The target is a JAB domain-containing protein from Bradymonadales.

Target sequence: MSASSKTIDARWTPALLNELTRWVSRAYPEEGCGLILQGEGDAWRFHGCENVADKYHRLDPEQYPRTARDFYMIDPMEFVRADERGEALAVIVHSHPDVGDYFSAEDIAAATFPRDSDDEPLEPIYPDTDYLVVSVRKGKADGATLFRFDEERGEFASVKRFTEQELTGSAAPVA

Starting nanobody, numbered sequentially along its chain: DVQLQASGGGSVQAGGSLRLSCVASQNILIGANYGWYRQVPGSQRERVALIKKDKTTYAGSVEGRFTISRDNAKNSIYLQMNNLKPEDSAVYYCRASFNGFYWGQGTQVTVSS

Predicted starting complex, target first:
Amino acid sequence: MSASSKTIDARWTPALLNELTRWVSRAYPEEGCGLILQGEGDAWRFHGCENVADKYHRLDPEQYPRTARDFYMIDPMEFVRADERGEALAVIVHSHPDVGDYFSAEDIAAATFPRDSDDEPLEPIYPDTDYLVVSVRKGKADGATLFRFDEERGEFASVKRFTEQELTGSAAPVA
Amino acid sequence: DVQLQASGGGSVQAGGSLRLSCVASQNILIGANYGWYRQVPGSQRERVALIKKDKTTYAGSVEGRFTISRDNAKNSIYLQMNNLKPEDSAVYYCRASFNGFYWGQGTQVTVSS
């Protein structure tokens, strides 16, 4: 019998949450990022990614004016390699240093196709992918919010918040 | 890292045609999303054409004259520009969308009357 009947997917294990949290927190004061990939047997695994925003900023600061301190970029080859391995993109994870776990206008823009006007409905690039934003303050994670595109409302909505304890506590049980 | 390289720009007289190419340095997934944008000095980049998996859209000013297409075997997208007008003169950029946006280097198109 499980208290997880609060609609949380059972694949959000303590081990997964601990792993992703450690990865993105190490990037502080920059944004950390990574992917939760769904493989054989619908199993989830976390794949930490390099935030390549500074690399592109140095390459062409006019074209890529933001840095890893307030933006994240995942090398497109991470998505190509996941697809070649037959892994589905379950969740895109990134962190916000010192500003909280909200889904910003920039996050929405990165997740959707360009529109001709604000009157056109948002169209997610990955309609079956959720976005987890981890709040990291002074190098320490204090919460995360999971966002999902709601087709009926035409917008991203918060569907679950993880507490600091859920992200960093509940170490692996003793045998 | 993936880089996009746009080419095929040049000078042409009004009424002429050009074909722009944008090649990725690495393999591109089928269904990836691409666009062409253009910019004149002192203006913001404007969207010219977008290909979303199996659907294309165009700016009104180029509809019927420009065609975006994709060749996955060559890791390339194209912009066929027909019946060019002097107002089409700009630097043209390609863009890929993989959660965010990745830009190619620009290629200059100059249309003389």

All structures and effects on binding described here are computational predictions, not experimental measurements.

The model suggests that Q26M, S97E and Y102D together leave affinity for the target lower than before. The mutant has no reliable pose, so only the old contacts can guide an explanation. Gln26, in CDR1, rests on target Met77, and Ser97, in CDR3, grazes target Ile125. Tyr102, also in CDR3, lies against target Tyr56, Met73 and Pro76 and hydrogen-bonds to the Ile74 backbone. Losing this ring and bringing two carboxylates to largely nonpolar surfaces are both plausible costs. The starting design remains the parent, the best design so far and the basis of the next mutant.

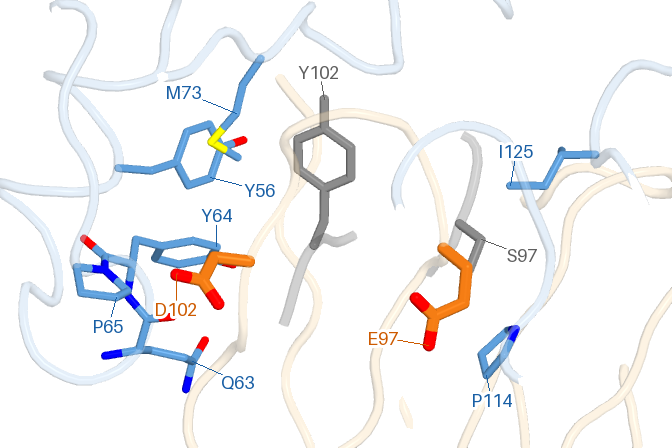
Y102D and S97E, laid onto the parent's pose near target Tyr56, Met73 and Ile125, with old side chains in gray, new ones in orange and target residues in blue. Here and below, any dashes link polar atoms that lie close in one sampled model; a bond that most other predictions lack is treated as absent in the text.

The CDR3 pair S97H and N99F is expected to improve binding. His97 reaches target Phe113 and Pro114, which the serine did not. Asn99 hydrogen-bonds to target Tyr72 and Tyr131 and touches Ile92; Phe99 gives up those bonds but packs against all three residues, along with Phe79, Ala110 and Ala111. A pocket with such aromatic and aliphatic walls may reward nonpolar bulk more than hydrogen bonding, although either substitution could be responsible. Both are carried forward.

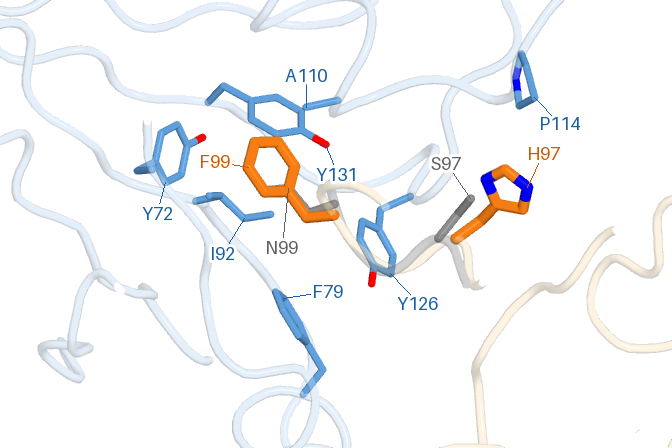
N99F and S97H with target Tyr72, Phe79, Ile92, Pro114 and Tyr131.

With N33L in CDR1, the binder is expected to bind less tightly. Leucine lies on target Phe113, as asparagine does, but contacts shift elsewhere. Framework Arg47 loses a hydrogen bond to the target's Pro114 backbone and a salt bridge to Glu120, while binder Lys52 and Lys55 gain polar contacts. The branched hydrocarbon may disturb the surrounding fit without finding any new partner itself. Asn33 stays.

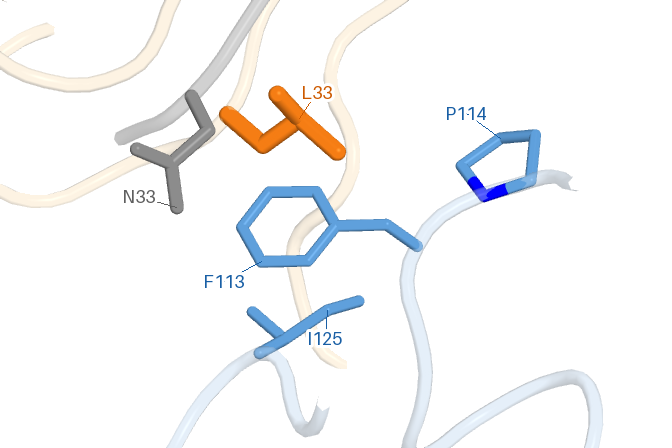
N33L with target Phe113, Pro114 and Ile125.

The model suggests that F101H, in CDR3, raises affinity. Phenylalanine simply packs against target Ala109 and Ala110, whereas histidine hydrogen-bonds to the backbone of Ala109 and Thr112. Here a target helix gives way to a loop, an arrangement that often leaves backbone groups in need of partners. An imidazole can probably satisfy them while preserving a flat ring. This mutant becomes the parent.

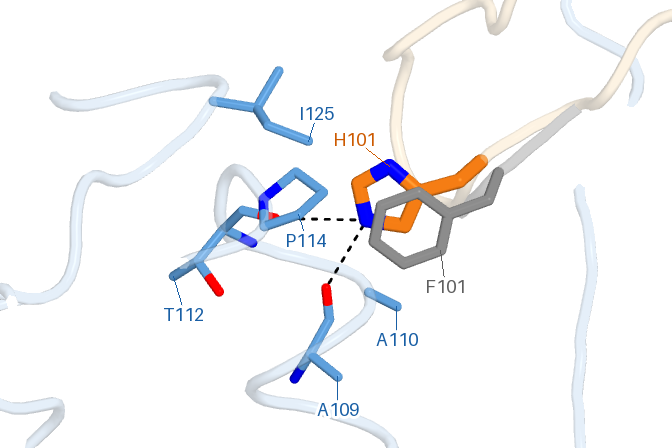
F101H with target Ala109, Ala110 and Thr112.

K53Y is expected to leave binding essentially as is. Neither lysine nor tyrosine at this CDR2 position keeps a steady contact with the target, which probably explains why trading a charge for a ring matters so little. The substitution is not retained.

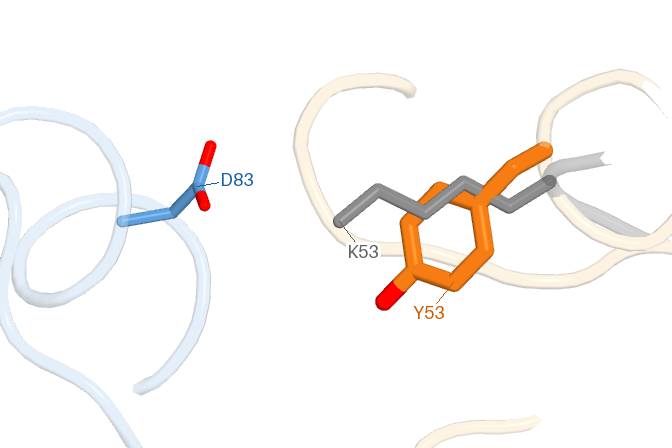
K53Y with target Asp83.

With N33I, F98I and F99W, the binder is expected to bind far less tightly. Ile33 still meets target Phe113, while Ile98, in CDR3, keeps target Pro76 and Phe79 but loses Val80. Trp99 gains target Met73, Ile74 and a hydrogen bond to the Tyr72 backbone, yet no longer touches Ile92. Next to it, binder Gly100 loses its backbone hydrogen bond to target Ala110. The indole may be too large to sit as phenylalanine does, though the other two substitutions could share the cost. The parent is unchanged.

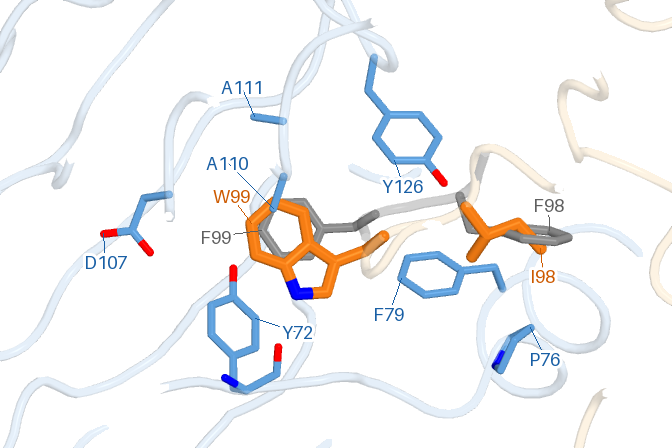
F99W and F98I with target Tyr72, Pro76, Phe79 and Ala110.

The model suggests that F99M combined with Y102W lowers affinity. Met99 retains target Tyr72, Phe79 and Ile92 but loses Ala110, Ala111 and Tyr131. Trp102 covers much the same surface as tyrosine, without the hydrogen bond to the target's Ile74 backbone. A less completely filled pocket and a missing polar anchor could each account for the result, and neither substitution is kept.

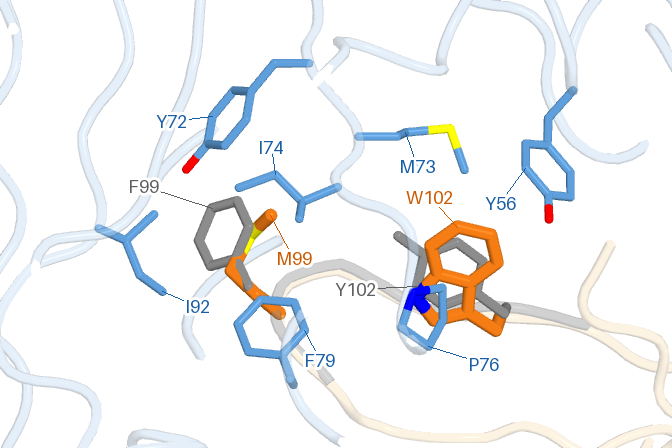
F99M and Y102W with target Tyr56, Tyr72, Ile74, Phe79 and Ile92.

F98M is expected to make little difference to binding. Methionine preserves the packing on target Pro76 and Phe79 and lets go of Val80, while binder His101 picks up target Ile125. This patch appears not to need an aromatic ring from position 98, since a flexible nonpolar chain serves about as well. The parent keeps Phe98.

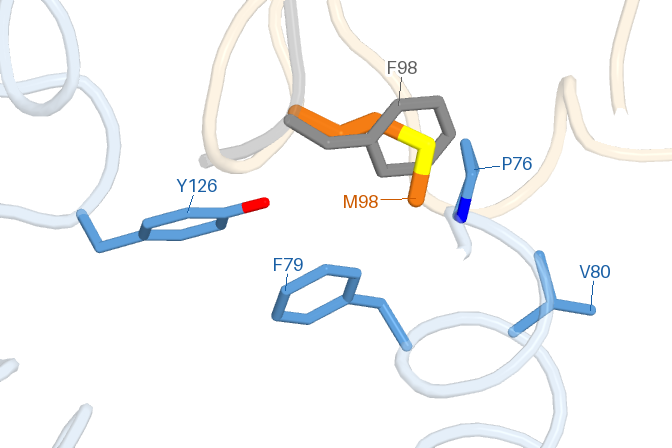
F98M with target Pro76, Phe79 and Val80.

With A32P and K53Y, the binder is expected to bind about as tightly as the parent. Position 32, in CDR1, has no steady target contact as either alanine or proline. Tyr53 now forms a hydrogen bond to the target's Ile125 backbone, while framework Tyr37 loses contact with target Pro114. A bond at the rim, where water competes for the same groups, may be worth little. The pair is set aside.

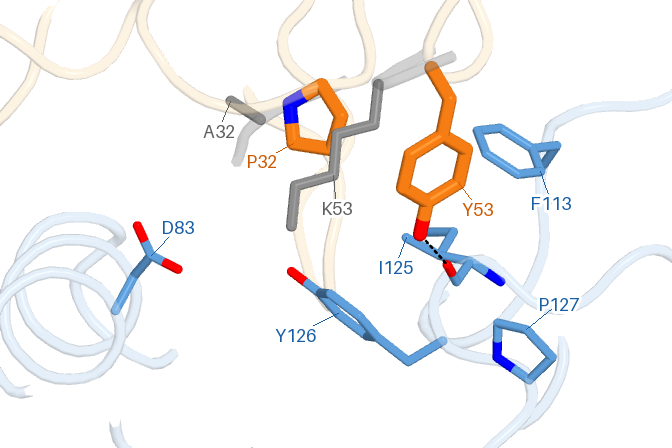
K53Y and A32P with target Phe113, Ile125 and Tyr126.

The model suggests that G31N with H101V leaves affinity far lower than before. No dependable pose emerges for this mutant. In the parent, Gly31 of CDR1 has no steady target contact, whereas His101 bonds to the backbone of target Ala109 and Thr112. Valine's side chain cannot make those bonds, which is the likelier cause, although replacing glycine could also strain CDR1. Both substitutions are dropped.

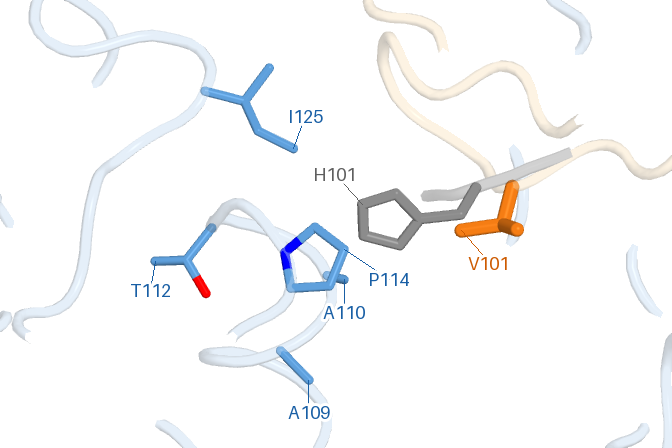
H101V with target Ala109, Ala110 and Thr112.

A32P, N33G and F98A together are expected to improve binding. Pro32, which found no partner in its earlier setting, now packs on target Ile125 and Tyr126, and binder Ile30 gains target Val80 and Asp83. Meanwhile Gly33 only brushes target Phe113, and Ala98 keeps just Pro76 of its three target partners. Trimming two side chains may give CDR1 the room and flexibility to settle against the target, so that a proline without evident benefit before becomes useful. The gain belongs to the combination, and all three enter the parent.

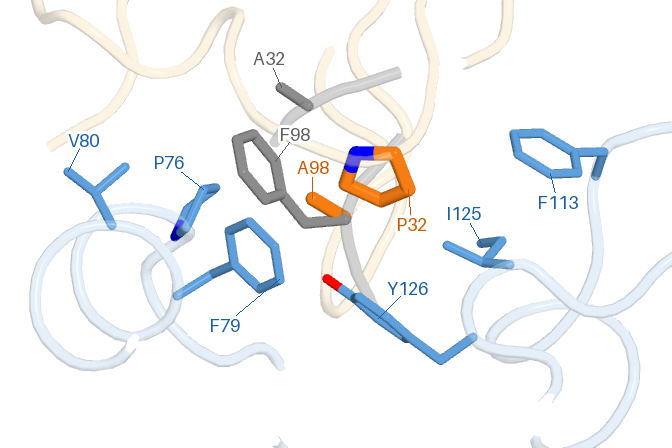
F98A and A32P with target Pro76, Phe79, Ile125 and Tyr126.

With H97S and F99V, the binder is expected to bind less tightly. Ser97 touches target Phe113 and Ile125 but lacks histidine's contact with Pro114. In this parent's model, Phe99 reaches target Leu35, Glu78, Leu89 and Tyr126 as well as Ile74, Phe79 and Ile92; valine keeps only the last three and adds Tyr72. The smaller side chains presumably fill their sites less well, though their separate effects are unknown. His97 and Phe99 remain.

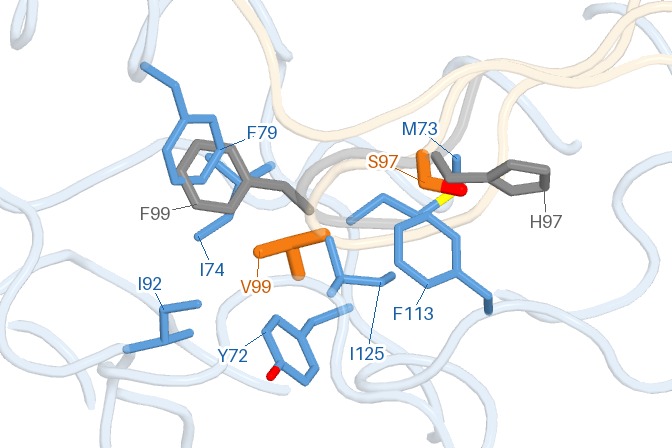
F99V and H97S with target Tyr72, Ile74, Phe79, Ile92 and Phe113.

The model suggests that G31F leaves affinity higher than before. Glycine scarcely reaches target Phe79, but phenylalanine packs on Pro76, Phe79 and Val80. This is the same nonpolar helical patch that binder Phe98 once covered. CDR1 thus seems to supply a ring to the surface that CDR3 vacated, outweighing the loss of hydrogen bonds from framework Val2 and Arg45. Phe31 is carried forward.

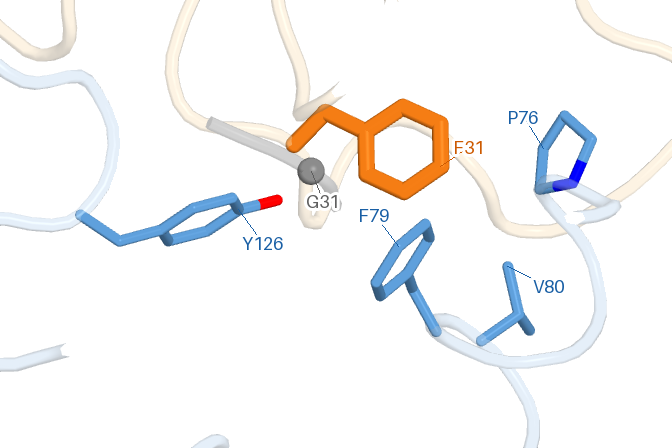
G31F with target Pro76, Phe79 and Val80.

H101N is expected to weaken binding greatly. Histidine packs on target Ala110 and bonds to the backbone of Ala109 and Thr112; asparagine does neither, and makes only glancing contact with target Tyr64 and Met73. Polarity alone is evidently insufficient. Since phenylalanine is also predicted to be inferior here, the site probably favors a ring's reach and shape together with hydrogen-bonding ability. His101 stays.

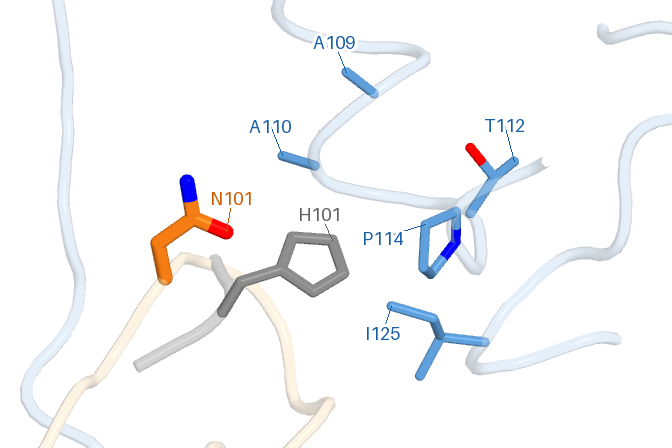
H101N with target Ala109, Ala110 and Thr112.

With F31Y, the binder is expected to bind less tightly. Tyrosine holds on to target Pro76 but loses Phe79 and Val80, and binder Ile28 also leaves Val80. The added hydroxyl, which needs both space and a polar partner, may push the ring off this hydrophobic patch. The parent retains Phe31.

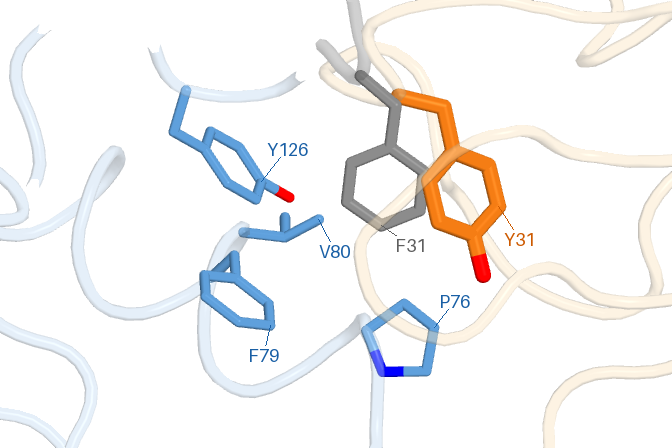
F31Y with target Pro76, Phe79 and Val80.

The model suggests that G100I, in CDR3, sharply lowers affinity. Isoleucine finds new packing on target Phe71 and Met73, but glycine's backbone hydrogen bond to target Ala110 disappears, and the adjacent binder Phe99 loses target Tyr72 and Ala110. Glycine probably permits a close approach or a turn that a β-branched residue cannot, so the added hydrophobic contact comes at the expense of the loop's fit. The substitution is not kept.

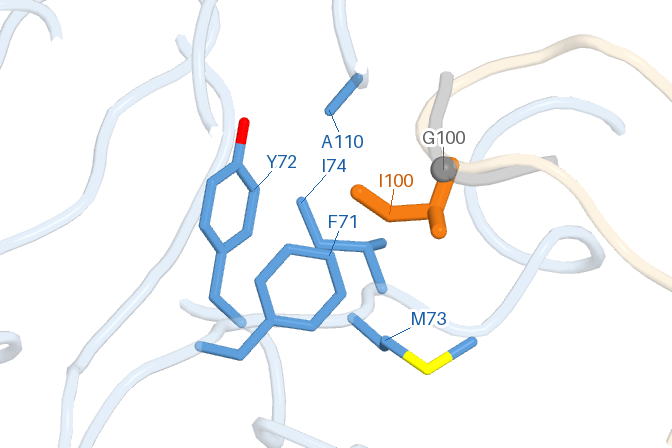
G100I with target Phe71, Tyr72, Met73 and Ala110.

The best design overall carries G31F, A32P, N33G, S97H, F98A, N99F and F101H. It is predicted to bind far better than the starting nanobody, and its interface is modeled with confidence.

Final sequence: DVQLQASGGGSVQAGGSLRLSCVASQNILIFPGYGWYRQVPGSQRERVALIKKDKTTYAGSVEGRFTISRDNAKNSIYLQMNNLKPEDSAVYYCRAHAFGHYWGQGTQVTVSS

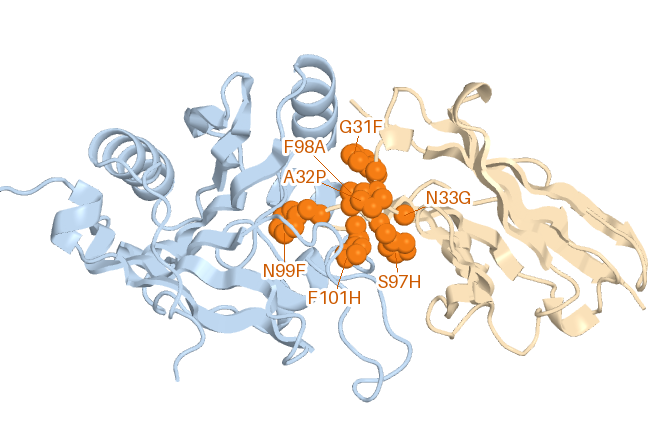
The whole final complex, with the target in pale blue, the binder in pale orange and the side chains that differ from the start as orange spheres.

For this target, the predictions favor a CDR3 that combines nonpolar packing with hydrogen bonds to the target's backbone. Phe99 occupies the pocket formed by target Tyr72, Phe79, Ile92, Ala110, Ala111 and Tyr131, and His97 lies on target Phe113 and Pro114. Gly100 and His101 engage the target backbone at Ala109, Ala110 and Thr112, while Tyr102 packs on target Tyr56, Met73 and Pro76 and bonds to Ile74. In CDR1, the favored arrangement is a nonpolar ring at 31 on target Pro76, Phe79 and Val80, and proline at 32 against target Ile125 and Tyr126, accompanied by small residues at 33 and, in CDR3, at 98. Salt bridges, including those from binder Arg47 and Lys52 to target Asp116 and Glu123, flank this core, though their value was not probed directly.

The clearest things to avoid, on these predictions, are isoleucine at 100, asparagine at 101, tyrosine at 31 and leucine at 33. Tryptophan, methionine or valine at 99, valine at 101, replacements for Tyr102 and glutamate at 97 also appear unfavorable, but only on the evidence of mutants with several substitutions.